A binder to the PTS sugar transporter subunit IIA of a Planctomycetota bacterium faced a problem of mixed chemistry: the site combined aromatic and aliphatic side chains, which favor burial, with lysines and arginines, which need water or polar partners. A 70-residue, three-helix minibinder was mutated against this surface, each step starting from the current lead, the best design so far. All structures and outcomes reflected a prediction model's view of the interface, and none was measured in a laboratory.

Target sequence: MCLFFKIYIRGFGKIMKLTDIVSKEDVIEQLVSTTKEGVIEELVGYMVERGKISKEDREGVMGEILSRESLGSTGIGNGLAIPHYKKSKYVQEVVAVFGKSAQGIDFSSLDGELSYLFFLFISPEKYSETDPPHLKILKKLSLLGRDNDFCRFLREAKSREEIYELIEEIDQNLSISA

Starting binder sequence: MKPVRDLDREDRYYVKRRVNAKAGEYEPGSEEAETLSVAAAFLLDWHFEGDALSEEILRALQEVVDRYLN

Backbone model:
Amino acid sequence: MCLFFKIYIRGFGKIMKLTDIVSKEDVIEQLVSTTKEGVIEELVGYMVERGKISKEDREGVMGEILSRESLGSTGIGNGLAIPHYKKSKYVQEVVAVFGKSAQGIDFSSLDGELSYLFFLFISPEKYSETDPPHLKILKKLSLLGRDNDFCRFLREAKSREEIYELIEEIDQNLSISA
Amino acid sequence: MKPVRDLDREDRYYVKRRVNAKAGEYEPGSEEAETLSVAAAFLLDWHFEGDALSEEILRALQEVVDRYLN
């Protein structure tokens, strides 16, 4: 095994739990937007509503996320998209919200499928070099994006409570199984 | 397949998918599964951001690809 990755494996041994950054109240069980930009706007607006970012910073955060999304889609499979920005000047810690669209949104995913599940997150400009929060989140969400069953269960969930229970289950199973 | 340093943006995503799928072939929590999952996270971030990676990271990713994807 490459020695370089041993450092990151030790840091990643304390896997960030999704429930550390998303509470039940941070879940939108049914997004109303029908476009990529609309979904991102709806999710960022919810971050403001939840007090995770100030309303004065809303436009700046929108710009950060849209500029990153313009580089290429954040659809990562099984209907999961993860619009995000890593080195945001607007937060001092990771903030996130989750949203679901039953109809699906064209997120221009490379797999050609619609996106139904959205983890939107922004991570701070400054972080410990040996414990980068954005990589820990990407590791967890990439594992989720590979899991057909969990993604299907999230899409079929009928309530905010059910979605949150699935997120808790993902944390426990991915932590235990990792 | 082409060397990791030569992957374009879309190739990084497809290599990440292969690495992540390979991780699933090993026991959860095993050294193999963890190494592959960390490599997949680096490839995914690189796909998203497009910034140049350090020679050290490129070499590490190449080792993972060589050992596990052949």

The first step changed Ala41 to Val in the binder's second helix, where alanine rested against target Lys139. With this mutation, predicted affinity slipped, and the starting design remained the current lead. Valine additionally reached target Phe12 and Leu135, but contacts elsewhere were lost, including a hydrogen bond from binder Asn20 to the backbone of target Ser142. The branched side chain may have been too bulky for the helix to sit closely.

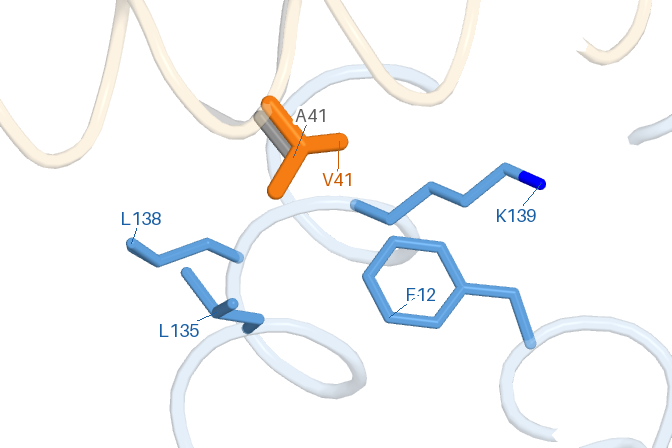
Binder Ala41 to Val, with the old side chain gray, the new one orange, and target Phe12, Leu135, Leu138 and Lys139 blue. The close-ups each come from a single predicted structure, whose polar contacts are dashed; the text goes by what most predictions agree on, which may be fewer bonds.

Ala60 to Pro altered a residue of the binder's third helix that lay against target Phe4 and Phe5. The mutant was classed as neutral for predicted affinity and was not kept. Proline retained both contacts and added target Cys2, while binder Glu56 and Glu63 lost their packing, so the changes may have offset one another.

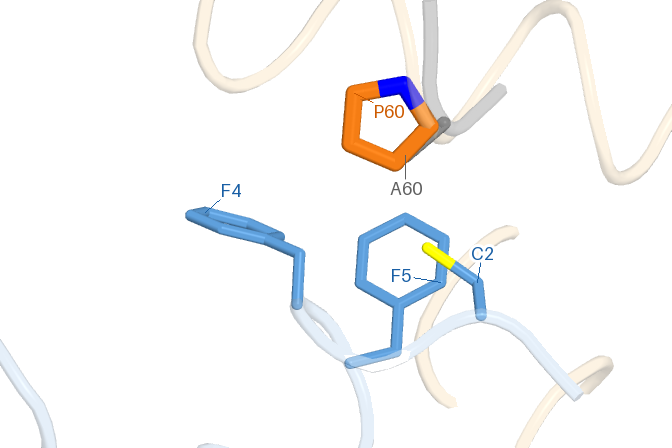
Binder Ala60 to Pro, beside target Cys2, Phe4 and Phe5.

Ser37 to Ala removed a hydroxyl from a second-helix residue touching target Lys139. On assessment, the binder was predicted to perform like the current lead, and serine stayed. Alanine met the same lysine, suggesting that the hydroxyl contributed little.

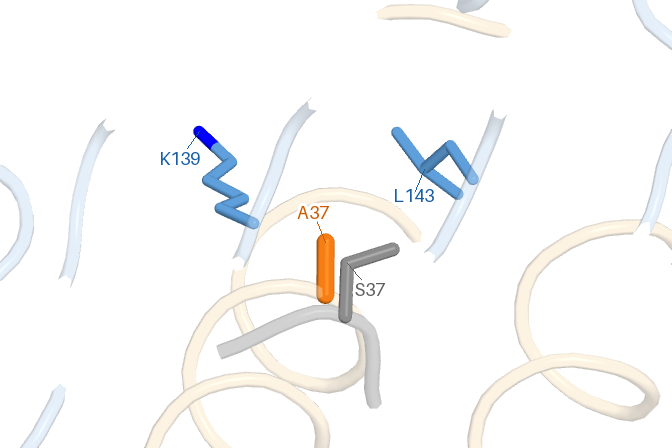
Binder Ser37 to Ala, with target Lys139 and Leu143.

The next step paired Phe42 to Trp with His47 to Gln in the second helix. The phenylalanine had contacted target Phe5, Tyr8 and Leu135, whereas the histidine only grazed target Ser73 and Leu110. The computed verdict was a large loss, and both mutations were discarded. Tryptophan gave up the Phe5 contact, glutamine remained peripheral, and binder Lys16 lost its hydrogen bond to target Ser142. The larger ring may have fitted poorly, although neither mutation was tested alone.

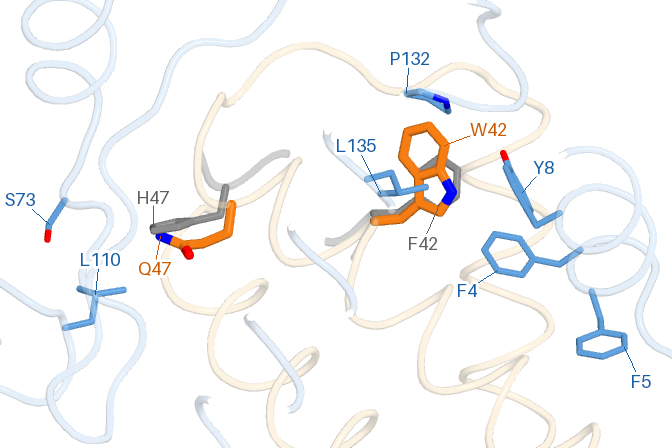
Binder Phe42 to Trp and His47 to Gln, with target residues including Phe5, Tyr8, Ser73, Leu110 and Leu135.

Phe48 to Trp enlarged a second-helix ring that sat among target Thr74, Ile76, Ile82, His84 and Leu138. Compared with the current lead, it produced far looser predicted binding and was rejected. Tryptophan gained a hydrogen bond to the backbone of target Ser73, but it lost Ile82 and the binder shifted on the target. This largely hydrophobic pocket probably accommodated a phenyl ring better than an indole.

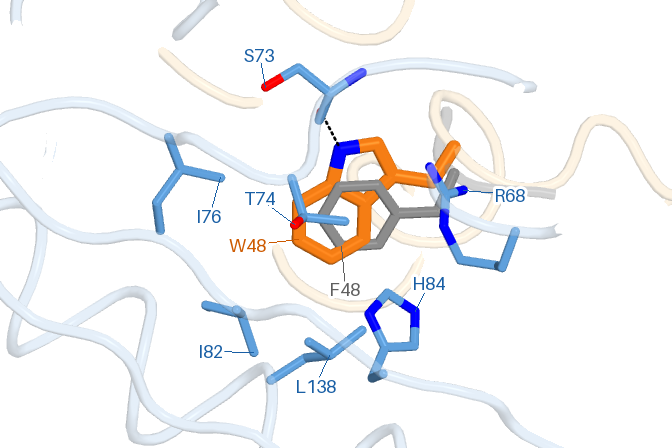
Binder Phe48 to Trp, among target Arg68, Ser73, Thr74, Ile76, Ile82, His84 and Leu138.

Phe42 to Tyr was then combined with Glu49 to Trp, also in the second helix. The phenylalanine had lain against target Phe5, Tyr8 and Leu135, and the glutamate against target Lys86. When both mutations were made, predicted affinity climbed, and this design became the current lead. Tyrosine contacted target Tyr8, Phe12 and Leu135, while tryptophan spread across target Arg68, Tyr85 and Lys86 and hydrogen-bonded to His84. Binder Asp51 also gained a salt bridge to target Lys86. An indole can cover the aliphatic stems of basic residues while donating a hydrogen bond, which plausibly helped, but the gain could be assigned only to the pair.

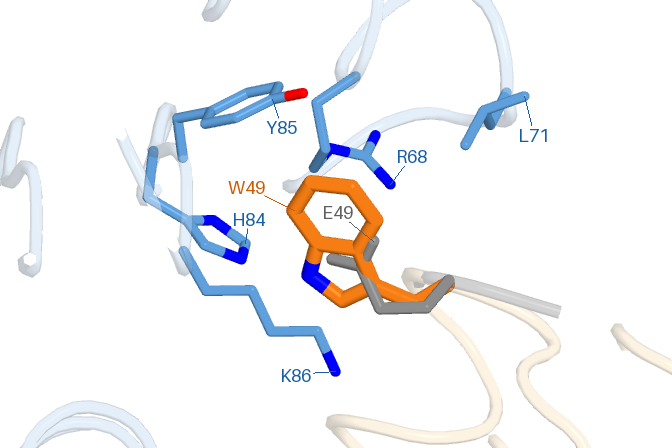
Binder Glu49 to Trp, with target Arg68, Leu71, His84, Tyr85 and Lys86.

In the binder's first helix, Arg9 to Asn shortened a side chain that brushed target Leu71, Gly72 and Leu110. The prediction classed this mutant as affinity-reducing, so arginine was retained. Asparagine made no persistent contact with the target, but the loss of such light contacts did not readily explain the decline.

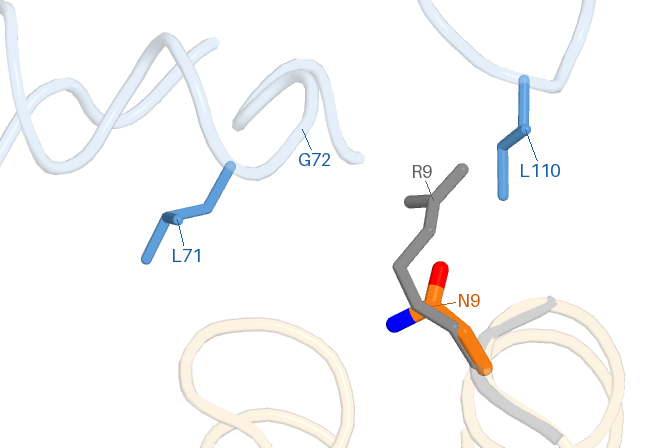
Binder Arg9 to Asn, with target Leu71, Gly72 and Leu110.

Val64 to Ser placed a polar group in the third helix, where valine had only skimmed target Cys2. The resulting binder was predicted to underperform the current lead by a wide margin and was dropped. It could not be placed reliably on the target, leaving no contacts to interpret. Serine, a relatively poor helix former, may have unsettled the binder's own fold.

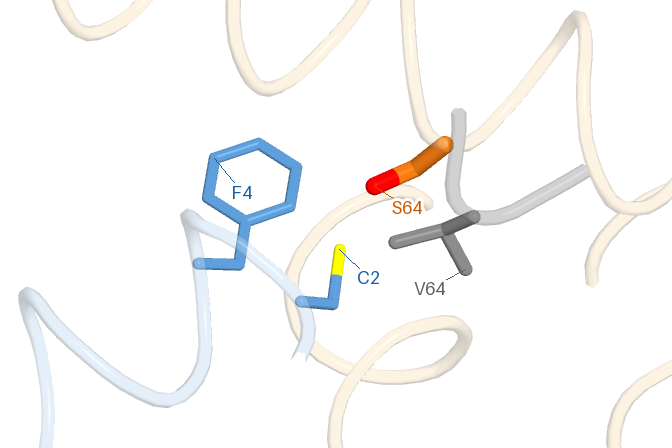
Binder Val64 to Ser, with target Cys2 and Phe4.

Ile57 to Val trimmed another third-helix residue, this one in marginal contact with target Tyr8. The modelled verdict was neutral, and the current lead stood. Valine touched Tyr8 just as lightly, consistent with a minor role at the interface.

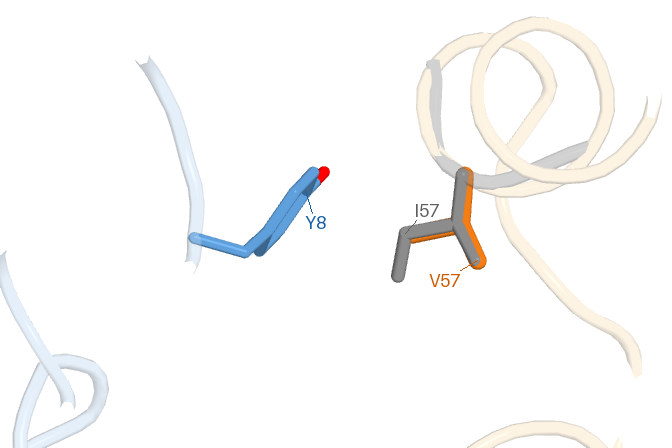
Binder Ile57 to Val, near target Tyr8.

Lys16 to Tyr replaced a first-helix side chain that, in the current lead, scarcely reached target Ile76 and Ser142. The mutation produced tighter predicted binding and was carried forward. Tyrosine both packed against Ser142 and hydrogen-bonded to it, while binder Asn20 exchanged its backbone hydrogen bond to target Arg146 for a side-chain bond and packing. The rigid ring probably presented its polar group more steadily than the flexible lysine had.

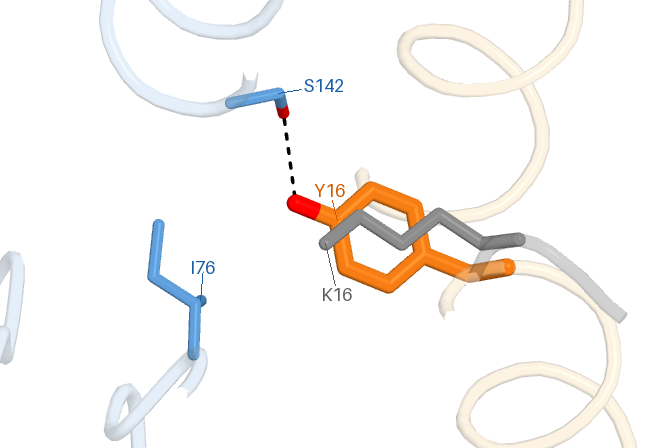
Binder Lys16 to Tyr, with target Ile76 and Ser142.

Val64 to Ala returned to a third-helix position that now rested on target Phe5. Predicted affinity was preserved, and the mutation was not adopted. Alanine had no lasting target contact, although binder Glu56 gained a hydrogen bond to target Tyr8. The valine contact thus seemed dispensable, and the earlier serine result may have reflected polarity or helix stability more than size, though it came from a different lead.

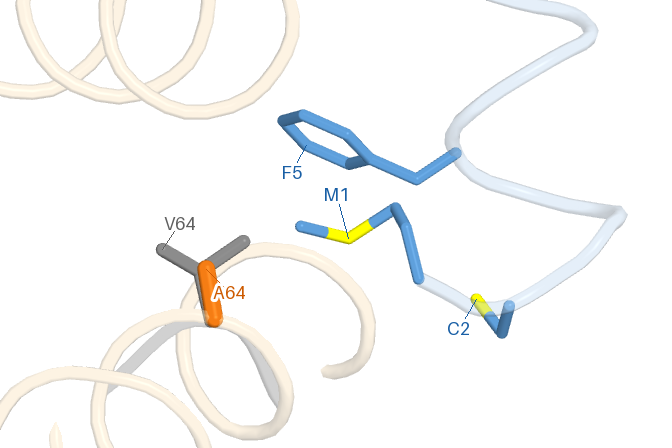
Binder Val64 to Ala, with target Met1, Cys2 and Phe5.

Thr35 to Ala and Val38 to Thr were introduced together in the second helix. The threonine had touched target Cys2 and Phe5, and the valine target Phe5, Ile9, Phe12 and Lys139. The double mutant was computed to be affinity-neutral and was set aside. Both positions lost Phe5, but binder Thr38 kept target Ile9 and Phe12 and hydrogen-bonded to Lys139, perhaps compensating for the reduced packing.

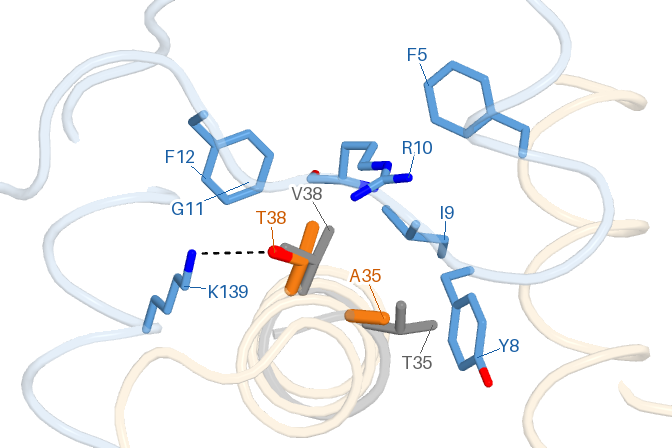
Binder Thr35 to Ala and Val38 to Thr, with target residues including Phe5, Tyr8, Ile9, Phe12 and Lys139.

Glu63 to Ala removed a third-helix charge that lay at the fringe of target Met1 and Cys2. This binder was expected to perform like the current lead, which stayed in place. Alanine found no stable partner on the target, and the glutamate had apparently added little.

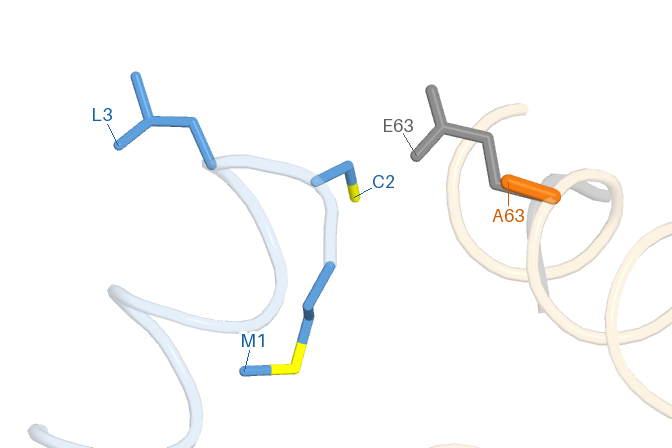
Binder Glu63 to Ala, with target Met1, Cys2 and Leu3.

Glu34 to Leu changed a second-helix residue that contacted target Ile9 and formed a salt bridge with target Lys139. The predicted verdict was neutral, and glutamate was kept. Leucine instead met target Phe5, Tyr8 and Ala178, so hydrophobic burial may have made up for the lost ion pair.

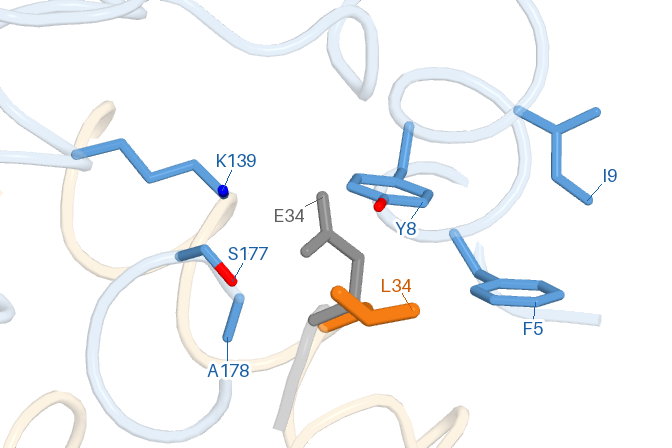
Binder Glu34 to Leu, with target Phe5, Tyr8, Ile9, Lys139, Ser177 and Ala178.

Leu44 to Tyr and His47 to Trp enlarged two second-helix residues, the leucine seated on target Ile76 and the histidine just reaching target Ser73 and Leu110. Relative to the current lead, the pair produced far looser predicted binding and was rejected. No dependable arrangement of the complex emerged. Crowding near Ile76 was a possible cause, but the effects of the two mutations could not be separated.

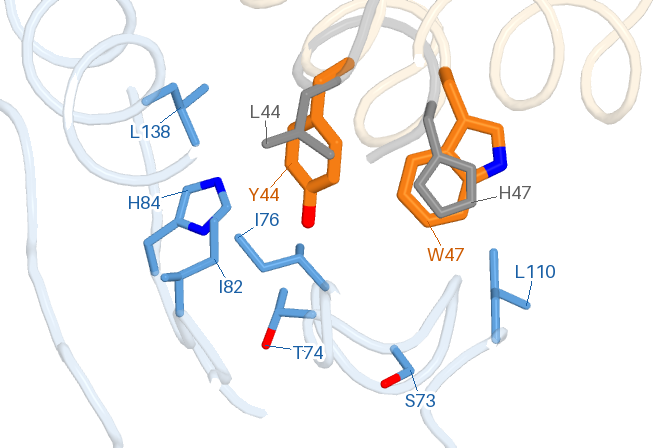
Binder Leu44 to Tyr and His47 to Trp, with target residues including Ser73, Ile76, Leu110 and Leu138.

The best design overall carried Lys16 to Tyr, Phe42 to Tyr and Glu49 to Trp. It was predicted to bind far better than the starting design, and its interface was modelled with confidence.

Final binder sequence: MKPVRDLDREDRYYVYRRVNAKAGEYEPGSEEAETLSVAAAYLLDWHFWGDALSEEILRALQEVVDRYLN

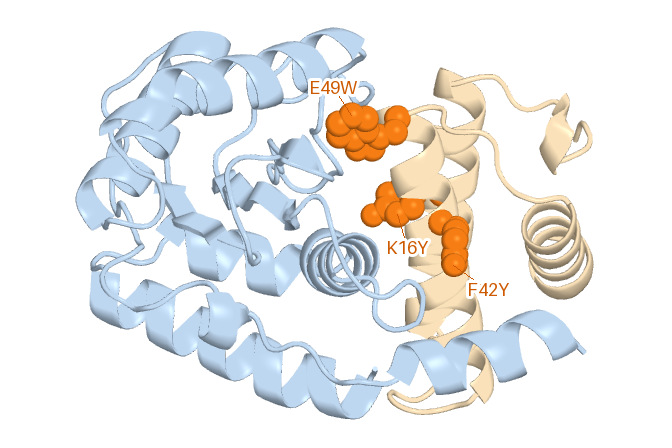
The final complex, with the target pale blue, the binder pale orange, and side chains that differ from the start as orange spheres.

Taken together, the predictions favored an interface carried by the binder's second helix. They preferred a small alanine at position 41, against target Leu138 and Lys139, and phenylalanine at 48, in the pocket around target Ile76 and Ile82. Binder Tyr42 and Trp49 were favored as a pair, the first against target Tyr8 and Leu135 and the second across target Arg68, His84, Tyr85 and Lys86. Binder Asp45 and Asp51 supplied acidic partners for that lysine, while on the first helix Tyr16 offered target Ser142 both a ring and a hydroxyl. Binder positions 34, 35, 37, 38, 57, 60 and 63 tolerated the mutations tried, without benefit. The predictions argued against extra bulk at 41 or 48, asparagine in place of Arg9, serine instead of a small nonpolar residue at 64, and the combinations of Trp42 with Gln47 and Tyr44 with Trp47.